# A nanobody against a pyridoxamine 5'-phosphate oxidase family protein

The target was a pyridoxamine 5'-phosphate oxidase family protein from Chloroflexota.

Target sequence: MLDELRQRISRYLDGWQTAVLSACSWGRPWLIPVQYRHRELEIECLLPRWAELFSYLDRDPEVLLIVRSTDAAETSRWLEYRGRAAVRNAPDWTVWNLSPEEQEQPQDRYVVLRITPRRIDLIDESRGWGFRETLDL

Starting nanobody, numbered sequentially along the chain: EVQLVESGGGLVQPGRSLTLSCAASGFTVDYYVMGWYRQAPGKQRELVAAIILRVTIYADSVKGRFTISRDNAKNSIYLQMNSLRPEDTALYYCARLDDGSLGLNALYWGQGTQVTVSS

Computed backbone of the complex, before any changes:
């Protein structure tokens, strides 16, 4: 069973609160740093509304999320998380640490994406160049 | 004092190759999202390729022809451009993408290097 790898991935996700979200919309790539939350392996990301990517996700929902340490000197471990993104209708805004001002109309400033994983790679180059463990879902 | 210095541009015929280089100082290129952008006359600046750690991302229009790479020892990134086409003509910029950059919102840009593909 791959329950141990799922648990290690979930634990890695517990360690950080930010990631880099990437996709390619109509052949044009984009990347944006995001805050995220997770439940098991499913991820939700908080993004500002000014990012143009939302207009394209209905047509091309495939995204890549890179999760890594906040320590810029640590470059040997990361996640490559491939999944499908959808805008979450009526999200629970209280789980995001928004200011009281933002909490009044958070939907005017932010979008929450729900990302369902398709393939997750856990890279750990302390165990050798290119070492990775893959979970296909 | 973040500094990015591009080089390697020039005038070339269609079908030829060029390698662009970007030497970075003030930070290490390995951790940050680094990218090559281009701006053709009368068009918006667009992301061509990006690299973070060992992950690379390409615009569809260059996929299979262009390769972004990084040399940590020289603190540099490169763009190998093969099978060049006239539509690749643009001013090419090296950039570090911080703080929610989406295409044109990178905080740090180089000066740009011109690539002209013409017979």
């Amino acid at each position: 069973m791959l329950d141990e790898l799922r648990q290690r991935i979930s634990r890695y996700l517990d360690g950080w609160q930010t990631a880099v979200l990437s996709a390619c919309s109509w052949g044009r790539p984009w990347l944006i740093p995001v805050q995220y939350r997770h439940r098991e392996l499913e991820i939700e990301c908080l993004l500002p509304r000014w990012a143009e990517l939302f207009s394209y996700l209905d047509r091309d929902p495939e995204v890549l999320l890179i999760v890594r340490s906040t320590d810029a000197a640590e470059t040997s471990r990361w996640l490559e998380y491939r999944g499908r993104a959808a805008v979450r209708n009526a999200p629970d805004w209280t789980v995001w640490n928004l200011s009281p001002e933002e909490q009044e109309q958070p939907q005017d400033r932010y979008v929450v994406l729900r990302i369902t994983p398709r393939r997750i790679d856990l890279i750990d180059e302390s165990r050798g160049w290119g070492f990775r463990e893959t979970l296909d879902l | 004092e973040v500094q990015l210095v591009e080089s390697g541009g020039g005038l070339v015929q269609p079908g030829r190759s060029l390698t662009l280089s970007c030497a970075a100082s003030g930070f290490t290129v390995d951790y940050y999202v680094m990218g090559w952008y281009r701006q053709a006359p009368g068009k918006q600046r667009e992301l061509v390729a990006a690299i973070i750690l060992r992950v690379t991302i390409y615009a569809d229009s260059v996929k299979g022809r262009f390769t972004i790479s990084r040399d940590n020892a020289k603190n540099s990134i490169y763009l190998q451009m093969n099978s060049l086409r006239p539509e690749d003509t643009a001013l090419y910029y090296c950039a570090r993408l911080d703080d929610g950059s989406l295409g044109l919102n990178a905080l740090y840009w180089g000066q740009g290097t011109q690539v002209t593909v013409s017979s």

All structures, and all judgments of whether binding rose or fell, came from computation rather than measurement.

## CDR1, CDR2 and the target's strands

In trial 1, the binder mutations V33A, I57E and L102I were predicted to weaken binding greatly. In the parent (the best design so far), V33 had rested on target V20 and I57 on target P29 and L31, while L102 had no lasting contact. The variant could not be placed reliably. Shrinking one nonpolar side chain and charging another may have undermined this hydrophobic patch.

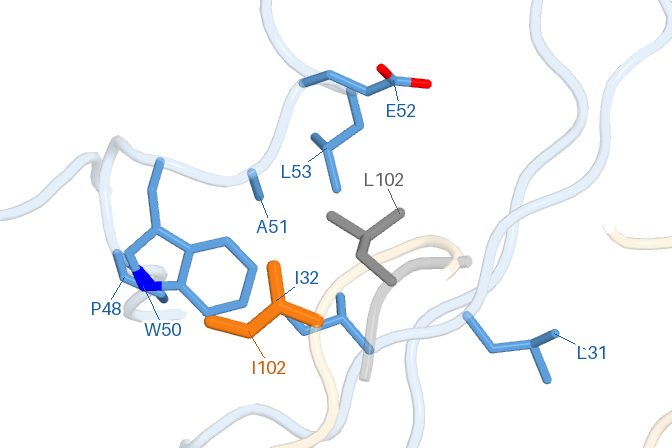
L102I overlaid on the parent's pose near target P48 and W50, with the old side chain gray, the new one orange and target residues blue. Each close-up shows one of several predicted models, with close polar atoms joined by dashes; only those that persist from model to model count as bonds in the text.

The model indicated that I52V, R54S and L102P, in trial 2, weakened the interface severely. Binder I52 had lain against target V20, I66 and R68, and R54 had packed against target W78 and W129 while forming a salt bridge with E125. No dependable pose emerged. Serine cannot form that bridge, though the shorter valine or rigid proline could also have contributed.

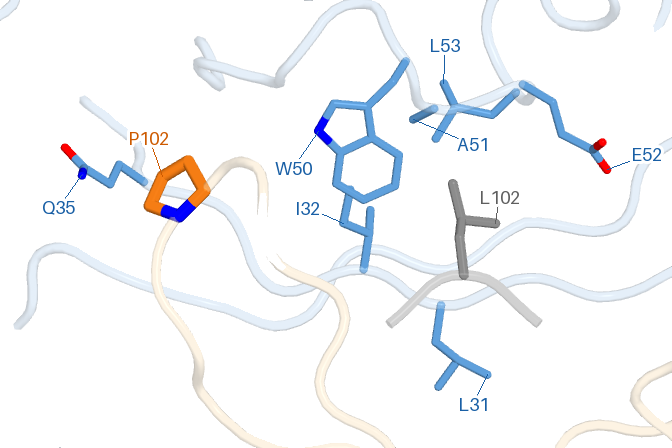
L102P overlaid on the parent's pose near target L31, I32, Q35 and W50.

With R54K and I57Y in trial 3, the complex was predicted to form far less readily, and its geometry was uncertain. Lysine kept the charge but lacked arginine's flat guanidinium group, which suits tryptophans such as target W78 and W129. Tyrosine added bulk and a hydroxyl where isoleucine had met target P29 and L31. Either could have been responsible.

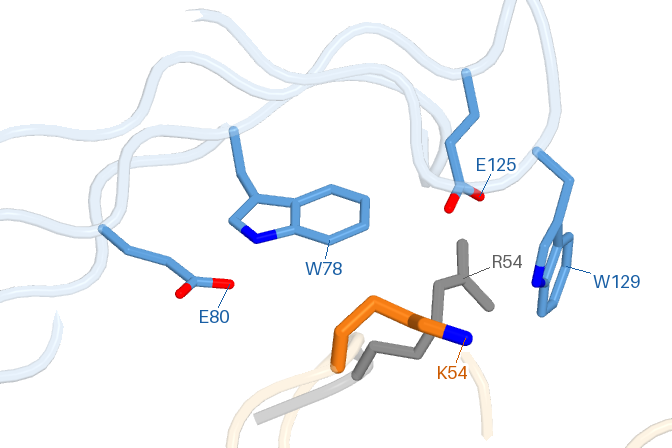
R54K overlaid on the parent's pose among target W78, E80, E125 and W129.

Trial 4 put D30R and Y31M on the binder, and predicted binding fell relative to the parent. D30 had packed against and hydrogen-bonded to target T75, whereas R30 only bonded to its backbone. M31 still touched target A72 and T75 and made a backbone hydrogen bond to R68, but lost tyrosine's packing against target R68 and D71 and its bond to the S69 backbone. Binder L53 also left target T75, so looser packing on this loop may have outweighed a new contact between binder L104 and target W50.

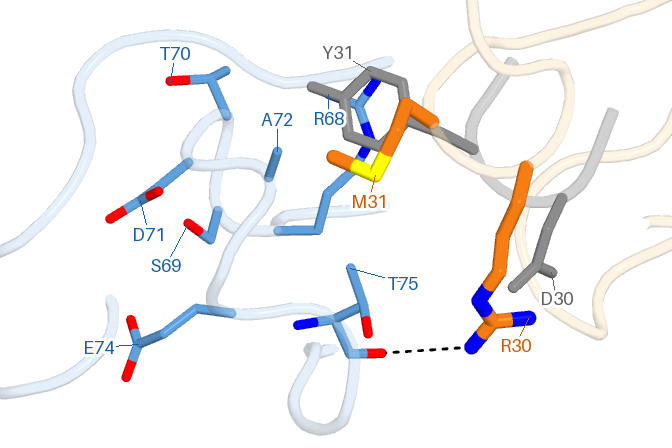
Y31M and D30R beside target R68, S69, D71, A72 and T75.

As for L53W and A59L in trial 5, predicted binding suffered badly. Binder L53 had fitted among target R68, T75 and W78, and A59 against target P29. Both replacements were larger, which suggested crowding, although there was no trustworthy pose to confirm it.

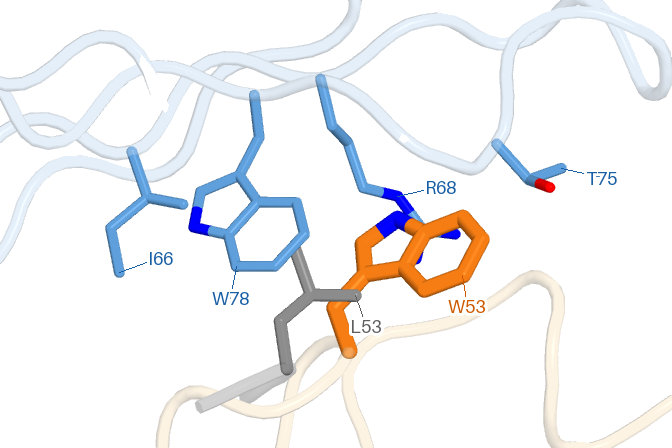
L53W with target I66, R68, T75 and W78.

## CDR1 and CDR3

In trial 6, Y31F, Y58F and D99N were predicted to weaken binding. Without the hydroxyl, binder F31 lost the hydrogen bond to the target S69 backbone. It packed against target T70, D71 and A72 and bonded to R68 through its own backbone, but left T75. Binder position 58 still only grazed target P29, and position 99 moved from brushing target P33 to brushing T18 and R68. The rearranged loop contacts were one plausible cause.

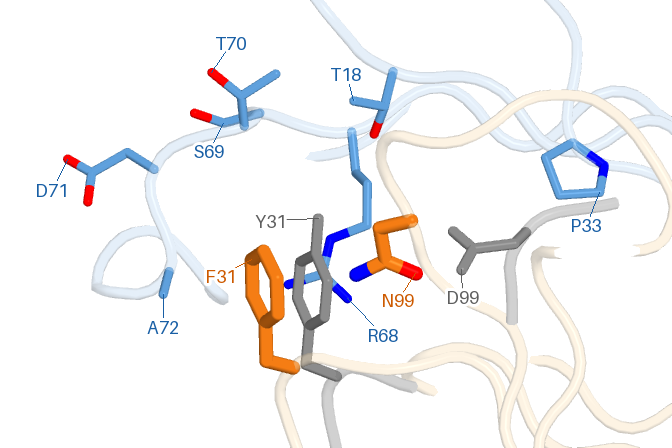
Y31F and D99N with target T18, P33 and R68 through A72.

According to the model, Y31L, V33M and L102M in trial 7 left a much weaker interface. Leucine removed the ring that had lain along the target's R68 to T75 loop, and methionine lengthened the side chain facing target V20. With no reliable placement of the variant, the cause remained open.

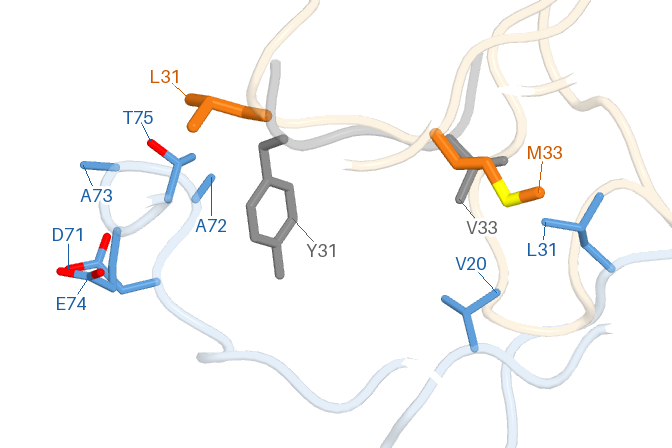
Y31L and V33M overlaid on the parent's pose near target V20, L31, A72 and T75.

After D99E and L102N in trial 8, the complex was predicted to form more readily. Binder D99 had only skimmed target P33, but E99 packed against it, perhaps thanks to its extra methylene. N102 lightly touched target P48, where leucine had held no steady contact. Binder L47 also gained target L31, while V33 loosened from target V20. Both mutations were carried forward into the new parent.

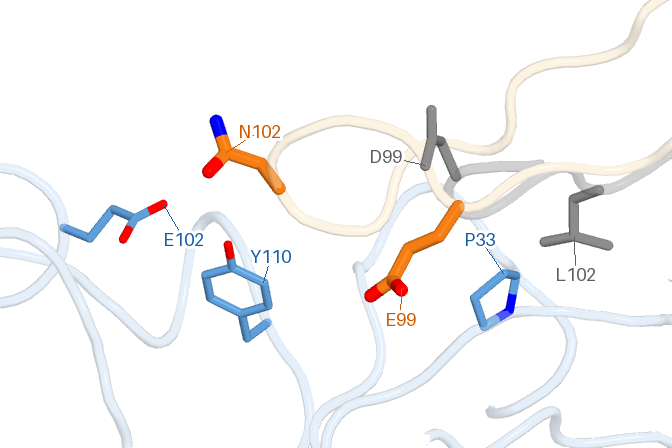
L102N and D99E near target P33, E102 and Y110, with the old binder overlaid on the new pose.

## CDR2 and the patch around target W78

Trial 9 put R54S and V55A on the binder, and predicted binding dropped far below the parent's. S54 hydrogen-bonded to target E80 and R132 but gave up the E125 salt bridge and both tryptophans. A55 barely reached target I66 and E80, where valine had packed, and binder Y31 and I52 lost their packing against target R68. The new hydrogen bonds apparently did not repay these losses.

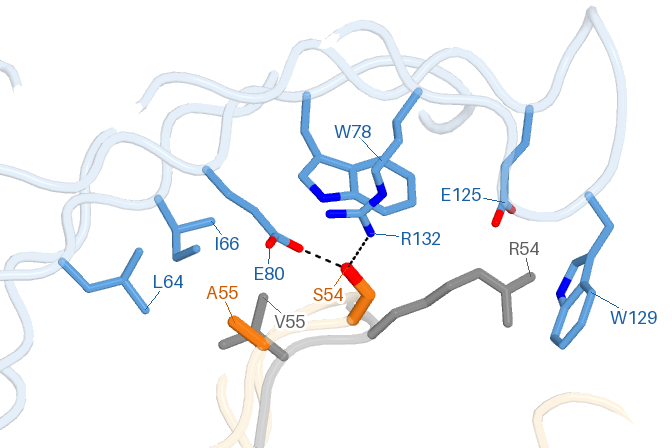
R54S and V55A with target I66, W78, E80, E125, W129 and R132.

In the case of I52V, R54S and L104I, in trial 10, modelled binding suffered heavily. The mutations altered the binder side chains facing target I66, W78 and W50, respectively. No credible pose was found, so their individual effects could not be traced.

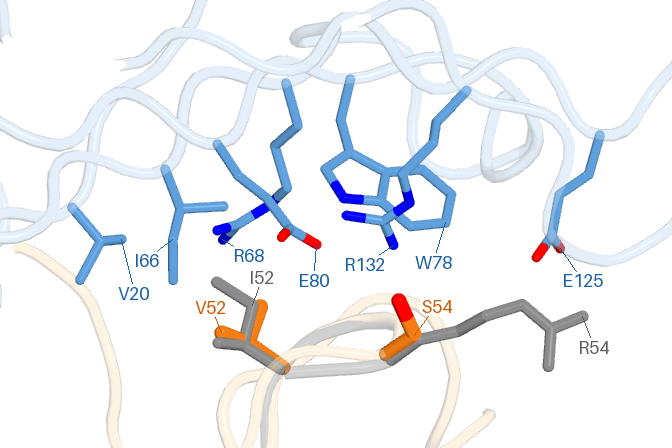
R54S and I52V with target V20, I66, R68, W78 and E125.

In trial 11, R54S and L104I were predicted to weaken binding greatly. With binder I52 retained, a pose did emerge, hinting that its extra methyl group helped seat CDR2. However, S54 only grazed target W78 and E80, I104 barely kept leucine's contact with target W50, and binder Y31 and L53 both left target T75.

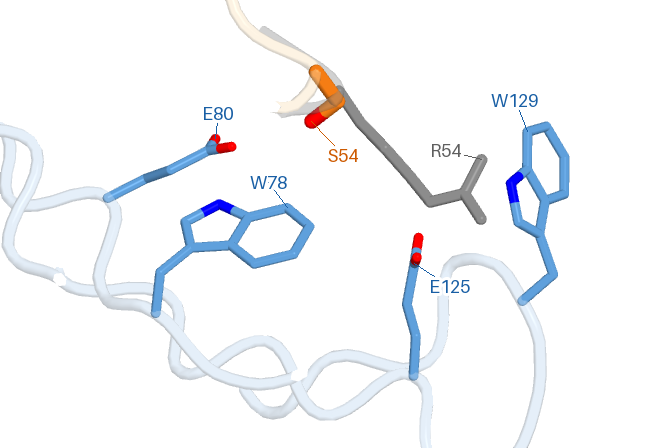
R54S with target W78, E80, E125 and W129.

The model found that V33I and R54S, in trial 12, weakened the interface sharply. Binder I33 packed against target V20 and L31, which valine had only brushed. S54 kept target W78 but lost W129 and the salt bridge to E125. Since contacts grew elsewhere, the missing arginine was the likelier cause.

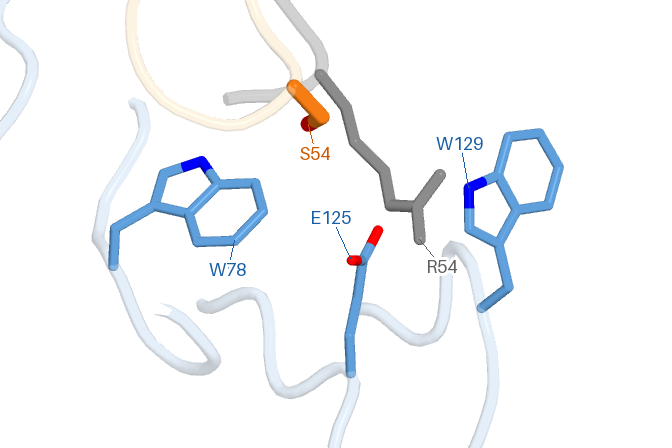
R54S beside target W78, E125 and W129.

## CDR3, CDR2 and the strand around target P33

With Y58D and E99V in trial 13, the complex was expected to form less readily. Binder position 58 still skimmed target P29, and V99 packed against target P33 as glutamate had, so the local contacts explained little. Farther away, binder Y31 lost target R68 and S69, and I52 lost target V20, suggesting a shift in how the binder sat.

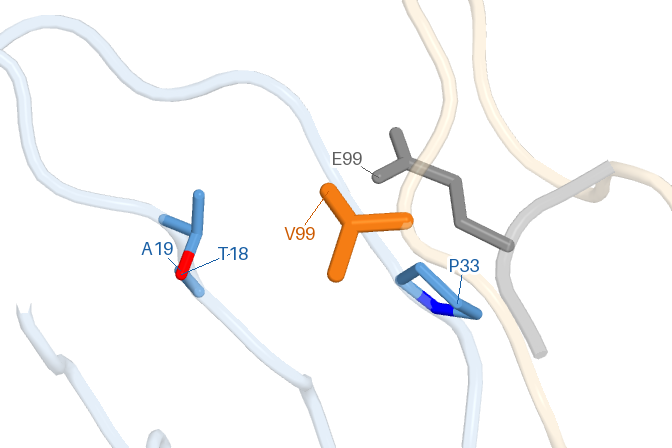
E99V with target T18, A19 and P33.

Trial 14 put R54P and N105R on the binder, and predicted binding was far lower than the parent's. Proline removed the side chain that paired with target E125 and would also constrain the CDR2 backbone. Binder N105 had hydrogen-bonded to the target L31 backbone, but the pose was too uncertain to show what R105 did.

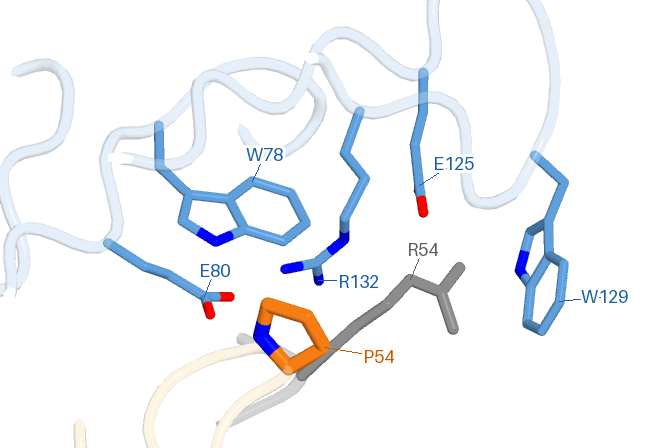
R54P overlaid on the parent's pose near target W78, E125 and W129.

As for D30Q, I57F and N105W in trial 15, predicted binding improved. Binder W105 kept the hydrogen bond to the target L31 backbone and also covered V20, L31, I32 and P33. Tryptophan probably suited this site because it combines a hydrogen-bond donor with a broad nonpolar face. Q30 packed against and bonded to target T75, which D30 had by then only grazed, and F57 traded target P29 for S22 and L64 while keeping L31. Binder N102 gained a bond to target Y110, though Y31 and I52 each lost some contact. No mutation could be credited alone, and all three entered the parent.

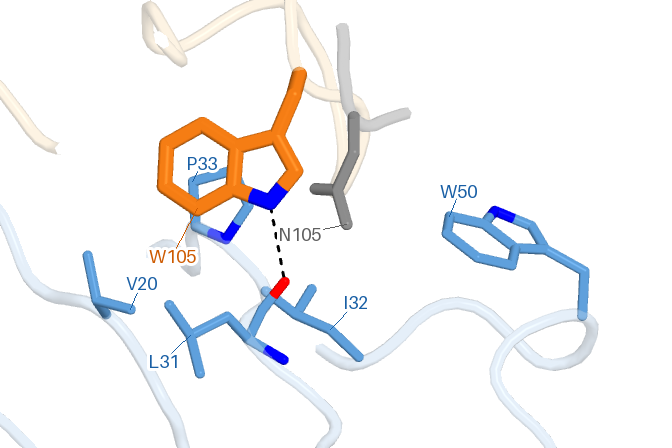
N105W with target V20, L31, I32, P33 and W50.

In trial 16, F57I and L104I were predicted to improve binding. The mutated sites did not explain this: the restored I57 kept only target S22, and I104 brushed target P33 where leucine had packed against W50. The gain may have come from binder N102, which exchanged its bond to target Y110 for hydrogen bonds to the backbones of target Q35 and L46, and also packed against Q35. This variant became the parent.

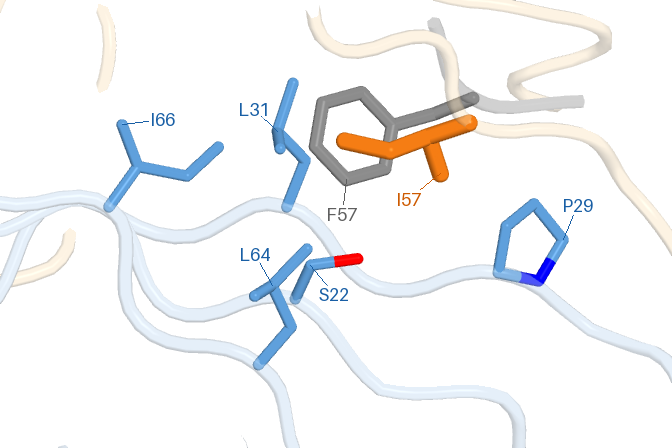
F57I with target S22, P29, L31, L64 and I66.

The model indicated that E99L and I104G, in trial 17, weakened the interface. Binder L99 kept target P33 but lost glutamate's contact with T18, while G104 only skimmed target P33 and W50. Binder N102 lost its hold on target Q35 and L46, possibly because a flexible glycine nearby loosened CDR3.

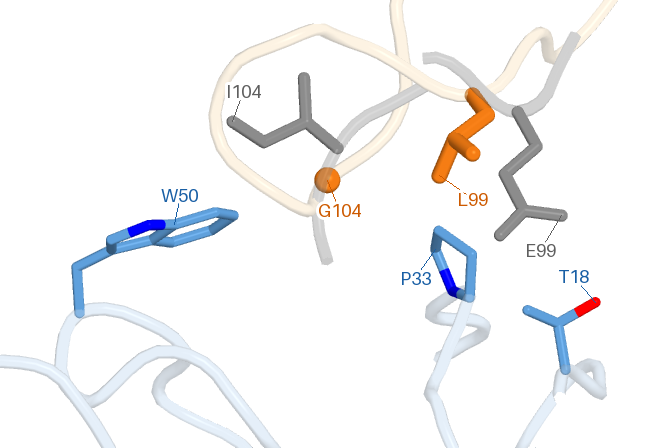
E99L and I104G with target T18, P33 and W50.

After Y58N and S101L in trial 18, the complex was predicted to form less readily. Binder N58 grazed target P29 as tyrosine had, and L101 lost serine's faint contact with target P33. Binder N102 also lost its bond to the target L46 backbone, suggesting that residues with little direct contact could still shape the binding loops.

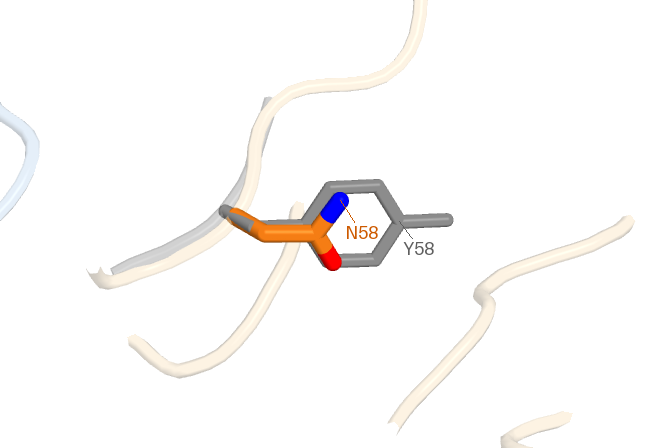
Y58N, with no target residue near enough to be drawn.

## The whole interface

The best design came from trial 16. It differed from the start by D30Q, D99E, L102N, L104I and N105W, had a confidently modelled interface and was predicted to bind far better.

Final sequence: EVQLVESGGGLVQPGRSLTLSCAASGFTVQYYVMGWYRQAPGKQRELVAAIILRVTIYADSVKGRFTISRDNAKNSIYLQMNSLRPEDTALYYCARLDEGSNGIWALYWGQGTQVTVSS

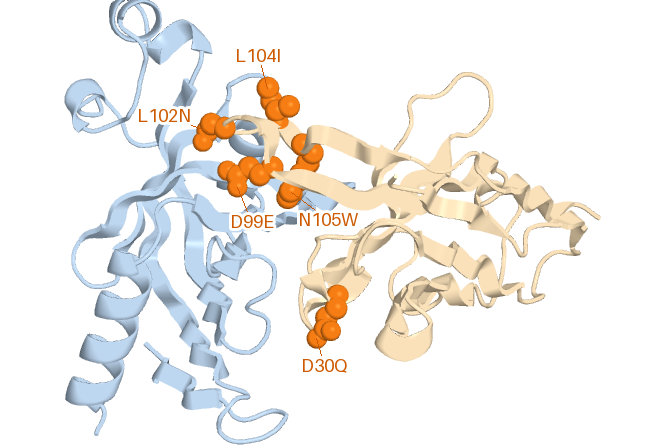
The final complex, with the target pale blue, the binder pale orange and side chains that differ from the start as orange spheres.

In CDR2, the predictions favored arginine at binder position 54, lying against target W78 and W129 and pairing with E125. Every variant that replaced it fared far worse, although each carried other mutations too. Around it they favored the moderately sized aliphatic residues I52, L53, V55 and I57, with a small A59 against target P29. Framework L47 and D60 met target P29 and G27, respectively, but were never varied. In CDR1, the preferred pair was a hydrogen-bonding Q30 and an aromatic Y31 beside target T75.

In CDR3, the predictions favored a long polar E99 at target T18 and P33, an amide at N102 to bond with the target backbone, and a broad W105 over target V20, L31 and P33. Between them, binder G103 made a backbone hydrogen bond to target P33, and I104 may have supported the loop's shape.

Judging from mutations tested in combination, the predictions argued against replacing binder R54, Y31 or Y58, trimming I52 or V55, enlarging L53 or A59, putting glutamate or tyrosine at 57, making 99 nonpolar, or placing glycine at 104.